# Mutating a nanobody against a halobacterial winged helix-turn-helix protein

This site on a winged helix-turn-helix DNA-binding protein from Halobacteria posed a mixed chemical problem. A binder had to cover a small hydrophobic patch on the strands while accommodating the exposed backbone and acidic side chains around it.

Target sequence: MRHSGTWMTVWDDRILEYIREKEGAAVGEISDSEGVRVSQPTVSRRCQKLAEHGLLTPLGNGVYVITDEGIAYLDEEYDAEAGAYMNAGEQNGPTASGQEKTNG

Starting nanobody: EVQLVESGGGLVQPGGSLTLSCAASGFTISSSILAWYRQAPGKKRELVAYIRRSGSPDYMKSVKGRFTISRDNAKNSVYLQMNSLRAEDTAVYYCAAYNPVTSVLYWGQGTLVTVSS

Predicted structure:
């Protein structure tokens, strides 16, 4: 099973799958696809949210491309809730401000 | 150091053609999505075309059929062939590269294209 976040909706996986297959797509193209049966404004909002969480990158004009994190999420190698890869004890990068997952 | 260097801009008459080139150094473009943007005077920078790692391109509506983006991974370069140029194509054109591993979009310095009689 993919490791989805509580911030995700049921259509986010379909959007990511479409963009991975096409290696980039505009929100209008995504909303017209058979696999993503929601309105263009909804697709736009989800793409923005996915980009905020690092799973997509916007190129402008409503065009999005998938990140390595987005591909890893689809391949069950990235935890979208934790914002971290699944493998091998690797930590998120430490900082002086403690950006690791300490509730703060 | 990552660099993208555009060339090929200049002055051209309406209906004319230009080829823009963008040479990448400090990374190999084969794993990147490549794009051309433009910024006309007094306007925001806008995406013109992009080309996927697979080589499949897409274009903004106003340039589709007139512009062709291509990549040459062996020369570490991306190109924009611009045909049937119009005054509204006048802009500074920027090459950009997206590396999905780093999630960073890199920019060139820009090359000026002026379409005027």
């Amino acid at each position: 099973m993919r490791h989805s976040g509580t911030w995700m909706t049921v259509w986010d996986d379909r959007i990511l799958e479409y963009i991975r297959e096409k290696e980039g797509a505009a929100v209008g193209e995504i909303s017209d696809s058979e696999g993503v049966r929601v309105s263009q404004p909804t697709v736009s909002r989800r793409c923005q949210k996915l980009a905020e969480h690092g799973l997509l990158t916007p190129l402008g004009n409503g065009v999005y491309v998938i990140t390595d994190e987005g591909i890893a999420y689809l391949d069950e190698e990235y935890d979208a809730e934790a914002g971290a890869y699944m493998n091998a004890g690797e930590q998120n990068g430490p900082t002086a401000s403690g950006q690791e997952k300490t509730n703060g | 150091e990552v660099q993208l260097v555009e060339s090929g801009g200049g002055l051209v008459q309406p209906g004319g053609s230009l080829t823009l080139s963008c040479a990448a150094s400090g990374f190999t473009i084969s794993s990147s999505i490549l794009a051309w943007y433009r910024q006309a005077p007094g306007k925001k920078r806008e995406l013109v075309a992009y080309i996927r790692r697979s080589g499949s391109p897409d274009y903004m509506k106003s340039v589709k059929g007139r512009f062709t983006i291509s990549r040459d991974n062996a020369k570490n370069s991306v190109y924009l062939q611009m045909n049937s140029l119009r005054a509204e194509d006048t802009a500074v054109y920027y090459c950009a590269a997206y590396n999905p591993v780093t999630s960073v979009l890199y920019w060139g310095q820009g090359t000026l294209v002026t379409v005027s009689s």

All structures and binding outcomes here came from computational prediction, and none was measured. Numbering runs sequentially along each chain, without an antibody scheme, and residues belong to the nanobody unless labelled as the target's.

Initially, I33, Y37, L47, Y50, Y98 and L105 covered the patch formed by target T57, L59, V63 and V65, while CDR2 hydrogen bonded to target K22, E23 and G24. Each mutant was compared with the parent sequence, meaning the best design up to that point.

Mutant 1. I33->P, Y50->R and R52->H were combined. I33 had rested on target V65, Y50 on target G24, L59 and V63, and R52 had hydrogen bonded to the backbone of target K22, E23 and G24. The predicted effect was strongly negative, and no reliable binding pose emerged. Losing hydrophobic cover and backbone bonds together was a likely cause.

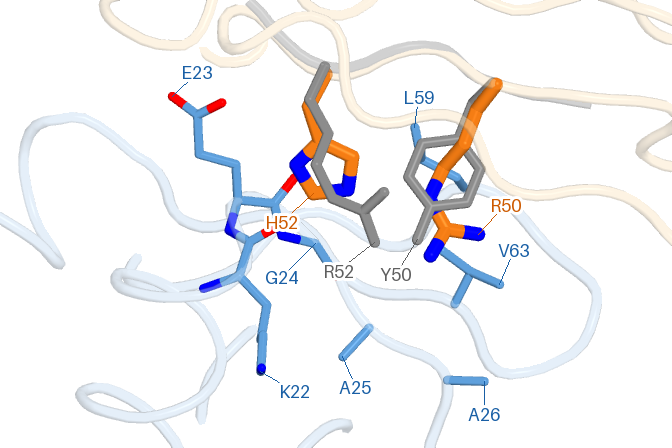
Y50->R and R52->H overlaid on the parent pose near target K22, E23, G24 and L59, with old side chains gray, new ones orange and target residues blue. In every panel, a dashed line is a polar contact in that particular model; the description keeps to bonds found in a majority of the models.

Mutant 2. This carried S54->G, Y98->R and S103->T. S54 had hydrogen bonded to target E23, Y98 had bonded to target T57 and covered target V65, and S103 had grazed target T67 and E69. The predicted effect was negative. R98 kept the packing and T103 settled against target T67, but the hydrogen bonds at 54 and 98 disappeared, perhaps explaining the decline.

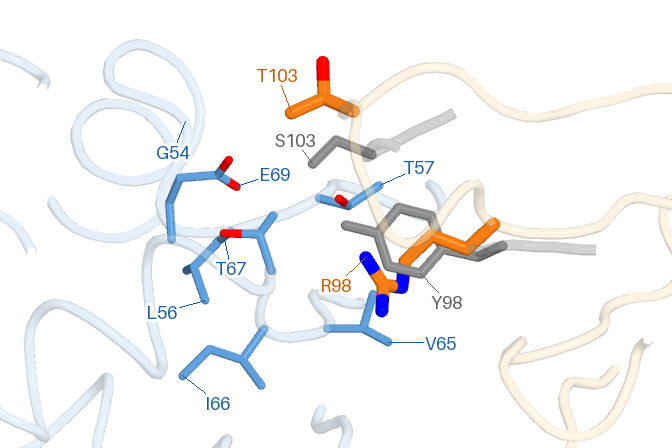
Y98->R and S103->T beside target T57, V65 and T67.

Mutant 3. S54->E and S103->D replaced serines lying by target E23 and E69, respectively. Together they had a sharply negative predicted effect, leaving the nanobody's placement uncertain. Each new carboxylate would have faced another on the target, so repulsion was plausible.

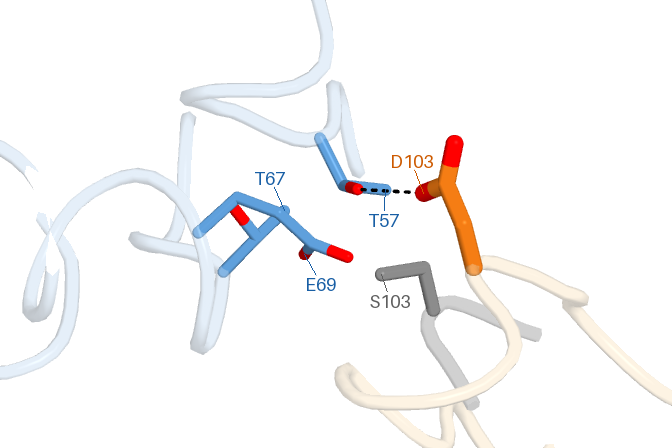
S103->D near target T67 and E69.

Mutant 4. Y50->L and L105->Y exchanged two side chains that touched target L59, with Y50 also bonding to the backbone of target G24. The predicted effect was strongly negative, with no dependable pose. Leucine cannot supply that hydrogen bond, and tyrosine may have been too bulky at 105.

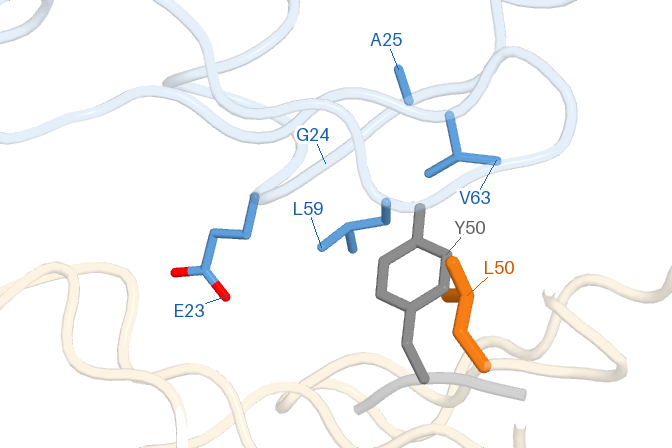
Y50->L near target G24, L59 and V63.

Mutant 5. R53->N and S54->W altered CDR2 where R53 had brushed target E23 and S54 had hydrogen bonded to it. A large negative effect was predicted, and no trustworthy complex resulted. Removing a positive charge and a hydroxyl beside the glutamate, while adding a large ring, probably made a poor match.

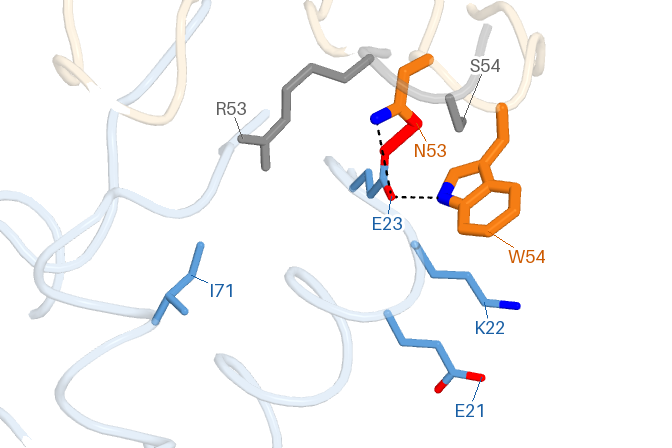
R53->N and S54->W near target K22 and E23.

Mutant 6. R53->N and S54->R changed the same neighbors of target E23, while Y98->M replaced the ring on target T57 and V65. The predicted effect was again strongly negative. Without a credible pose, the cause could not be traced to any one mutation.

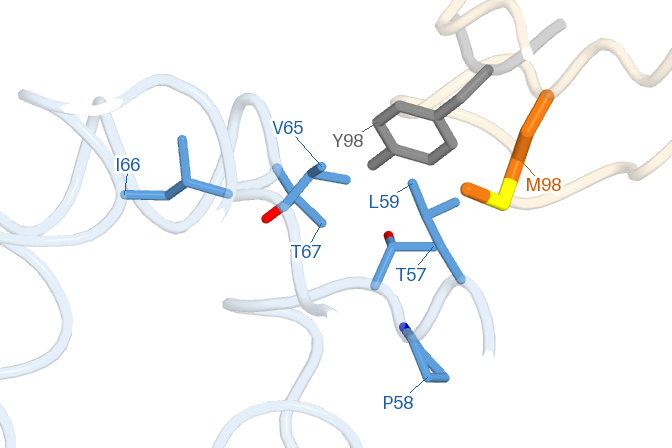
Y98->M near target T57, L59 and V65.

Mutant 7. Y98->P and V101->I changed CDR3, where Y98 had lain on target T57 and V65, and V101 had grazed target D68. The predicted effect was about neutral, so the parent sequence stayed. In a shifted pose, P98 touched target T57, I101 brushed target E69, and L47 lost its backbone bond to target N61. Tyrosine thus appeared replaceable here, possibly because the nanobody could resettle.

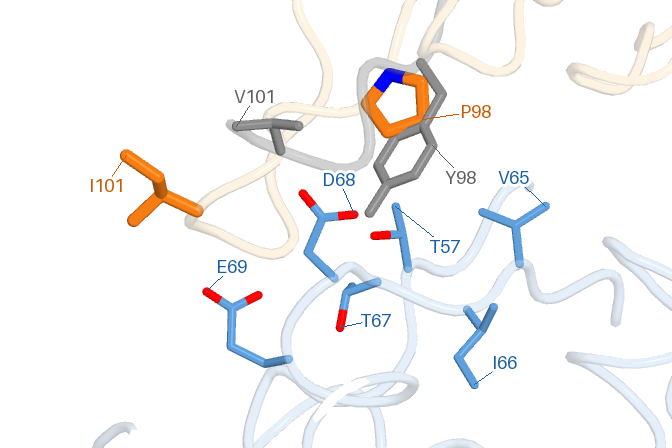
Y98->P and V101->I near target T57, V65, D68 and E69.

Mutant 8. Y50->R and Y98->F altered two tyrosines that covered the patch and hydrogen bonded to target G24 and T57, respectively. Their predicted effect was heavily negative, and the binding geometry was unresolved. As in mutant 1, a charge at 50 may have suited the hydrophobic surface poorly, although the lost hydroxyl at 98 could also have mattered.

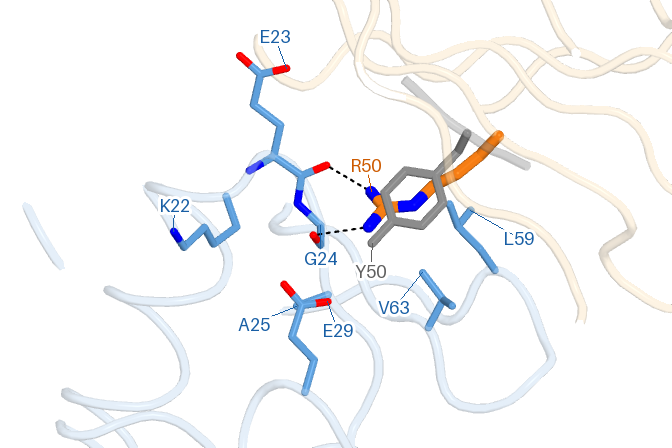
Y50->R near target G24, L59 and V63.

Mutant 9. P100->L, T102->H and V104->I changed loosely engaged CDR3 positions, of which only P100 had skimmed target I66, T67 and D68. The predicted effect was positive, and this became the parent sequence. The new side chains made little contact, but the pose moved. I33 gained packing on target E23, and Y98 and S103 bonded to the backbones of target I66 and D68, respectively. Y50 lost its hydrogen bond and its contact with target L59, and R52 lost one backbone bond. The benefit was probably indirect, through a reshaped loop.

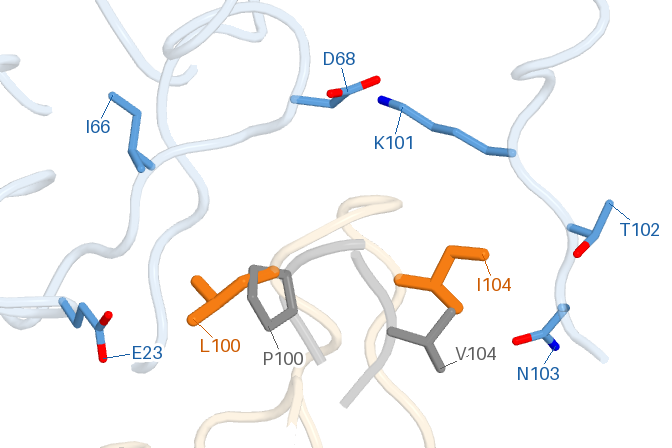
P100->L and V104->I near target E23, I66, D68 and T102.

Mutant 10. N99->S replaced a residue without a lasting contact, and V101->K one that grazed target D68. A positive effect was predicted, and both were carried forward. The pose shifted, bringing L105 against target L59, while S99 stayed unengaged and K101 only brushed target D68. Lysine may have complemented this acidic edge at a distance.

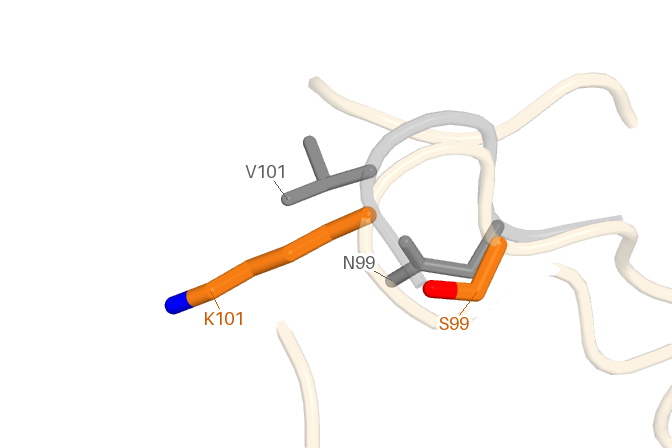
Close-up of N99->S and V101->K.

Mutant 11. R53->M was paired with Y98->R. By now R53 formed a salt bridge with target E23, and Y98 hydrogen bonded to target T57 and I66. The predicted effect was strongly negative. Both replacements still touched the target, but the salt bridge, the bond to target I66 and Y50's packing on target G24 vanished. New backbone bonds from S54 and H102 apparently could not compensate.

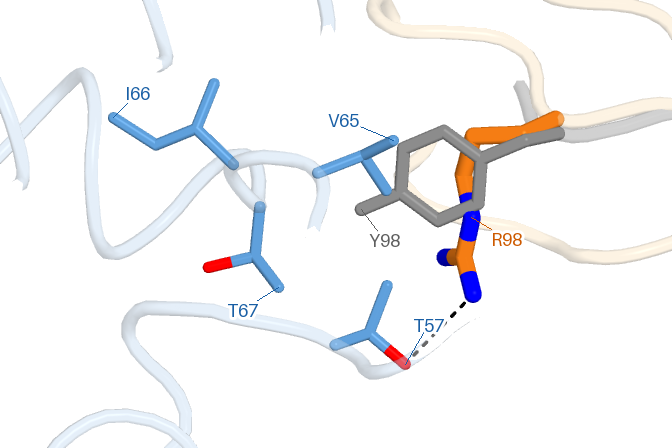
Y98->R beside target T57, V65 and I66.

Mutant 12. D58->S replaced an aspartate near target E29, and H102->T restored the original residue at a position making no stable contact. The predicted effect was positive, giving a new parent sequence. S58 made no lasting contact, T102 grazed target D68, and S103 gained another hydrogen bond to that aspartate. Relief of charge repulsion was a likely contributor, though neither mutation was tested alone.

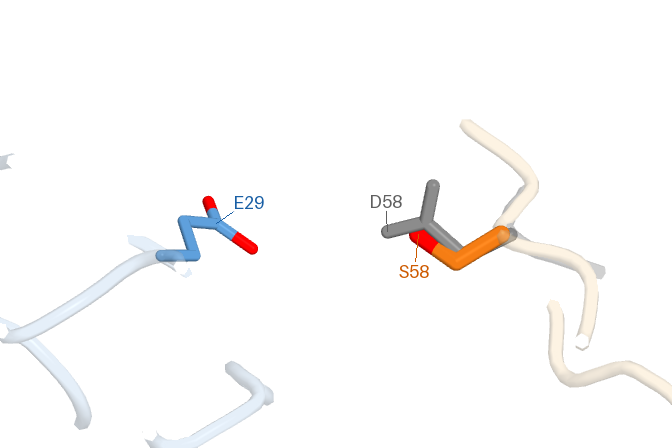
D58->S near target E29.

Mutant 13. I29->F and I104->V changed two residues that did not consistently touch the target. Their predicted effect was roughly neutral, and neither was kept. Both remained unengaged, and L105 lost its packing on target L59, suggesting that this contact was dispensable.

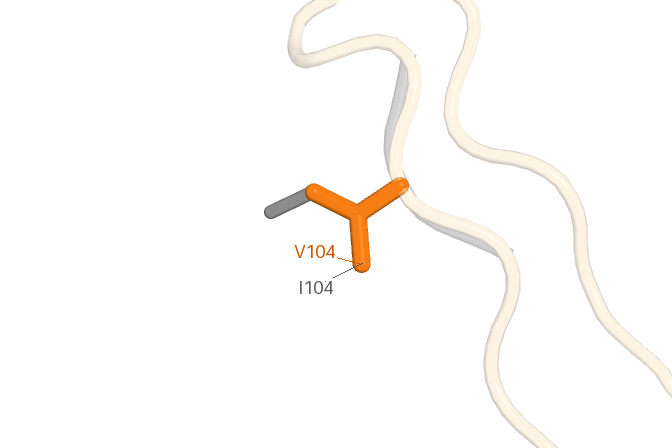
Close-up of I104->V.

Mutant 14. R52->Y, Y98->S and K101->R came together. R52 had bonded to the backbone of target K22 and G24, Y98 to that of target I66, and K101 had brushed target D68. The predicted effect was severely negative. Y52 only packed against target E23, S98 scarcely reached target T57, and R101 grazed target E69. As the pose moved, R53 switched its salt bridge from target E23 to D68. The lost backbone bonds had probably helped hold the nanobody in register.

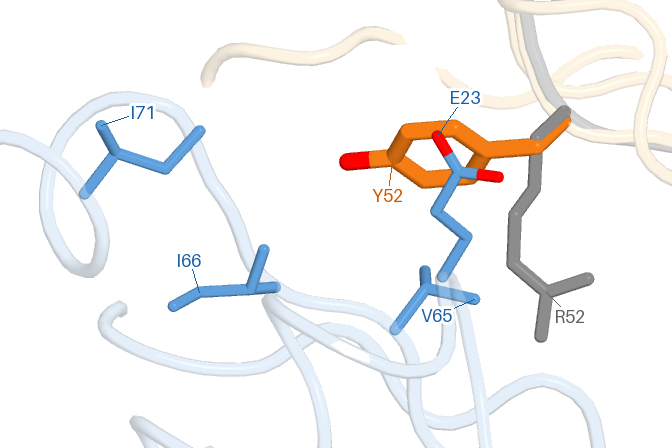
R52->Y near target E23, V65 and I66, with the parent overlaid on the new pose.

Mutant 15. Y50->W and Y98->F substituted other aromatic rings. Y50 had covered target G24 and V63, while Y98 had covered target T57 and V65 and bonded to target I66. A strongly negative effect was predicted. W50 spread across more of the patch in a shifted pose, but F98 retained only target T57, and S103 and L105 lost contacts. The larger ring may have displaced CDR3, or the missing hydroxyl may have loosened it.

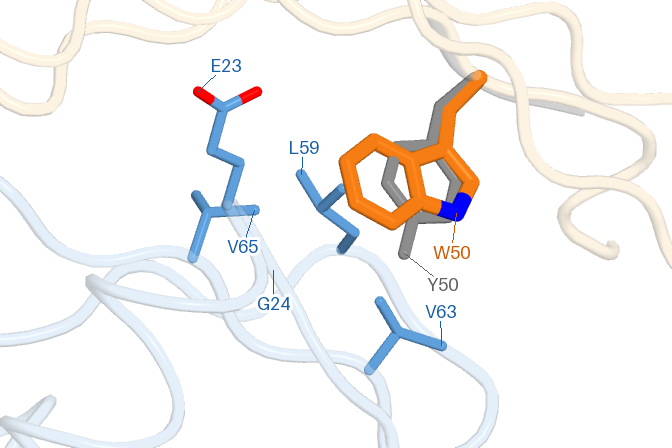
Y50->W near target G24, L59, V63 and V65, with the parent overlaid on the new pose.

Mutant 16. R52->Y, Y98->G and L105->T replaced two side chains that bonded to the target backbone and one that rested on target L59. The predicted effect was strongly negative. G98 and T105 disengaged, Y52 merely lay against target E23, and R53 again turned to target D68. The resemblance to mutant 14 suggested a similar loss of register.

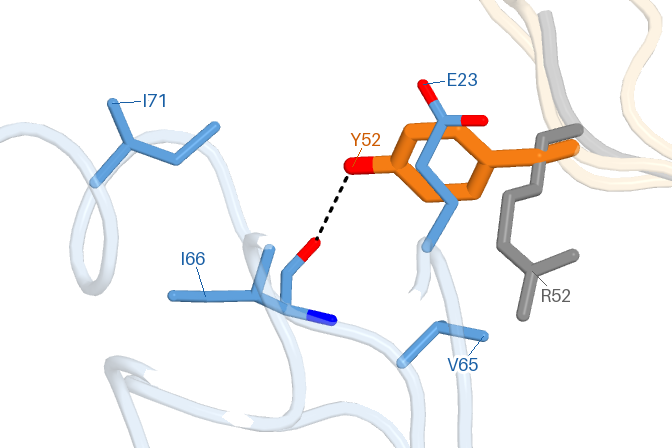
R52->Y near target E23, I66 and I71, with the parent overlaid on the new pose.

Mutant 17. S31->A and S32->A removed hydroxyls from CDR1 residues that lacked persistent target contacts. The effect was predicted to be essentially neutral, and the parent sequence was retained. The alanines were equally unengaged, which probably explained the indifference.

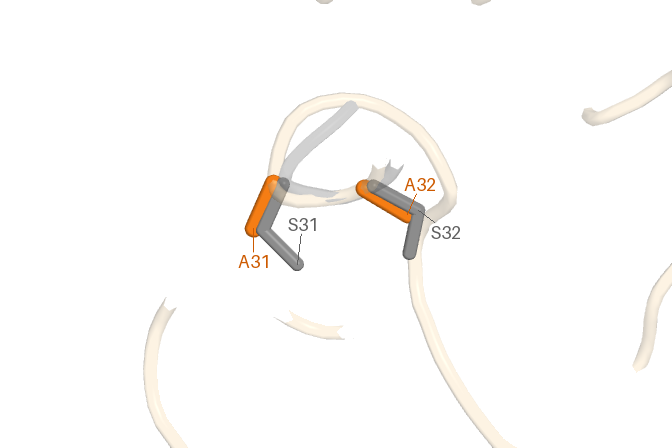
Close-up of S31->A and S32->A.

Mutant 18. I33->L, R53->I and L105->P were combined. I33 had touched target E23 and V65, R53 had formed a salt bridge with target E23, and L105 had touched target L59. The predicted effect was sharply negative. L33 kept only target V65, I53 and P105 disengaged, and Y98 slid from target V65 and I66 toward target L59. The lost salt bridge and a proline-distorted CDR3 were both plausible causes.

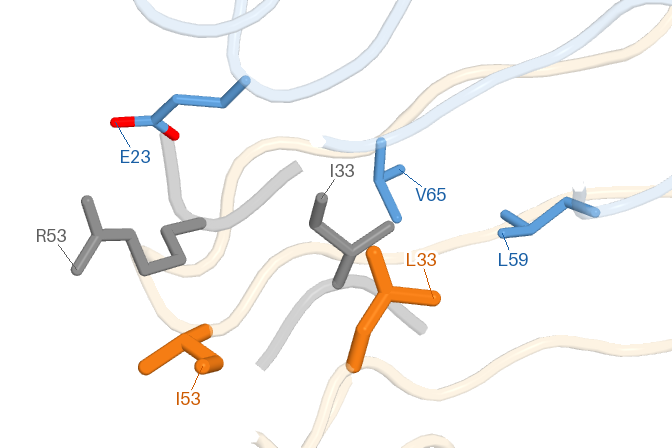
I33->L and R53->I near target E23, L59 and V65.

The best design was mutant 12, carrying D58->S, N99->S, P100->L, V101->K and V104->I. Relative to the start, their combined predicted effect was strongly positive, and the interface was modelled with confidence.

Final sequence: EVQLVESGGGLVQPGGSLTLSCAASGFTISSSILAWYRQAPGKKRELVAYIRRSGSPSYMKSVKGRFTISRDNAKNSVYLQMNSLRAEDTAVYYCAAYSLKTSILYWGQGTLVTVSS

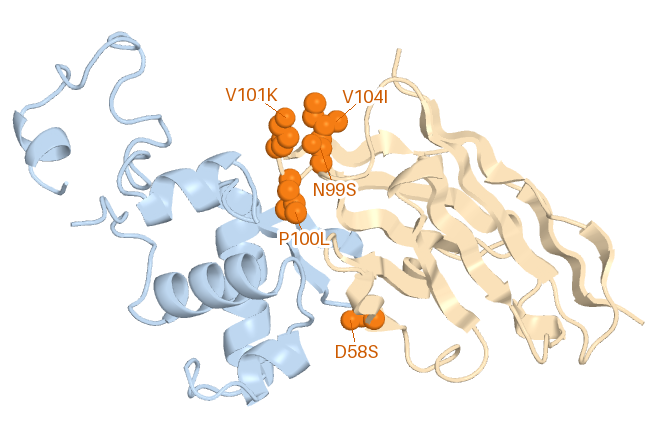
The whole final complex, with the target pale blue, the nanobody pale orange and side chains differing from the start as orange spheres.

The predictions favored a hydrophobic center with polar anchors around it. I33, Y37, L47, Y50 and Y98 covered the target's strand patch, with Y37 and Y98 also bonding to its backbone. Arginine suited 52, where it reached the backbone of target K22 and G24, and 53, where it paired with target E23, against which L100 also packed. Near the other acidic residues, the favored design had a neutral serine at 58, lysine at 101, and S103 hydrogen bonding to target D68.

The predictions disfavored mutants that placed carboxylates near the target's acids or replaced Y50, R52, R53 or S54. Replacing Y98 was tolerated only once, with proline in the starting background. Since mutations always came in groups, these preferences remained inferences. Overall, the predictions favored preserving the central contacts while adjusting the loosely engaged part of CDR3 and reducing negative charge at the rim.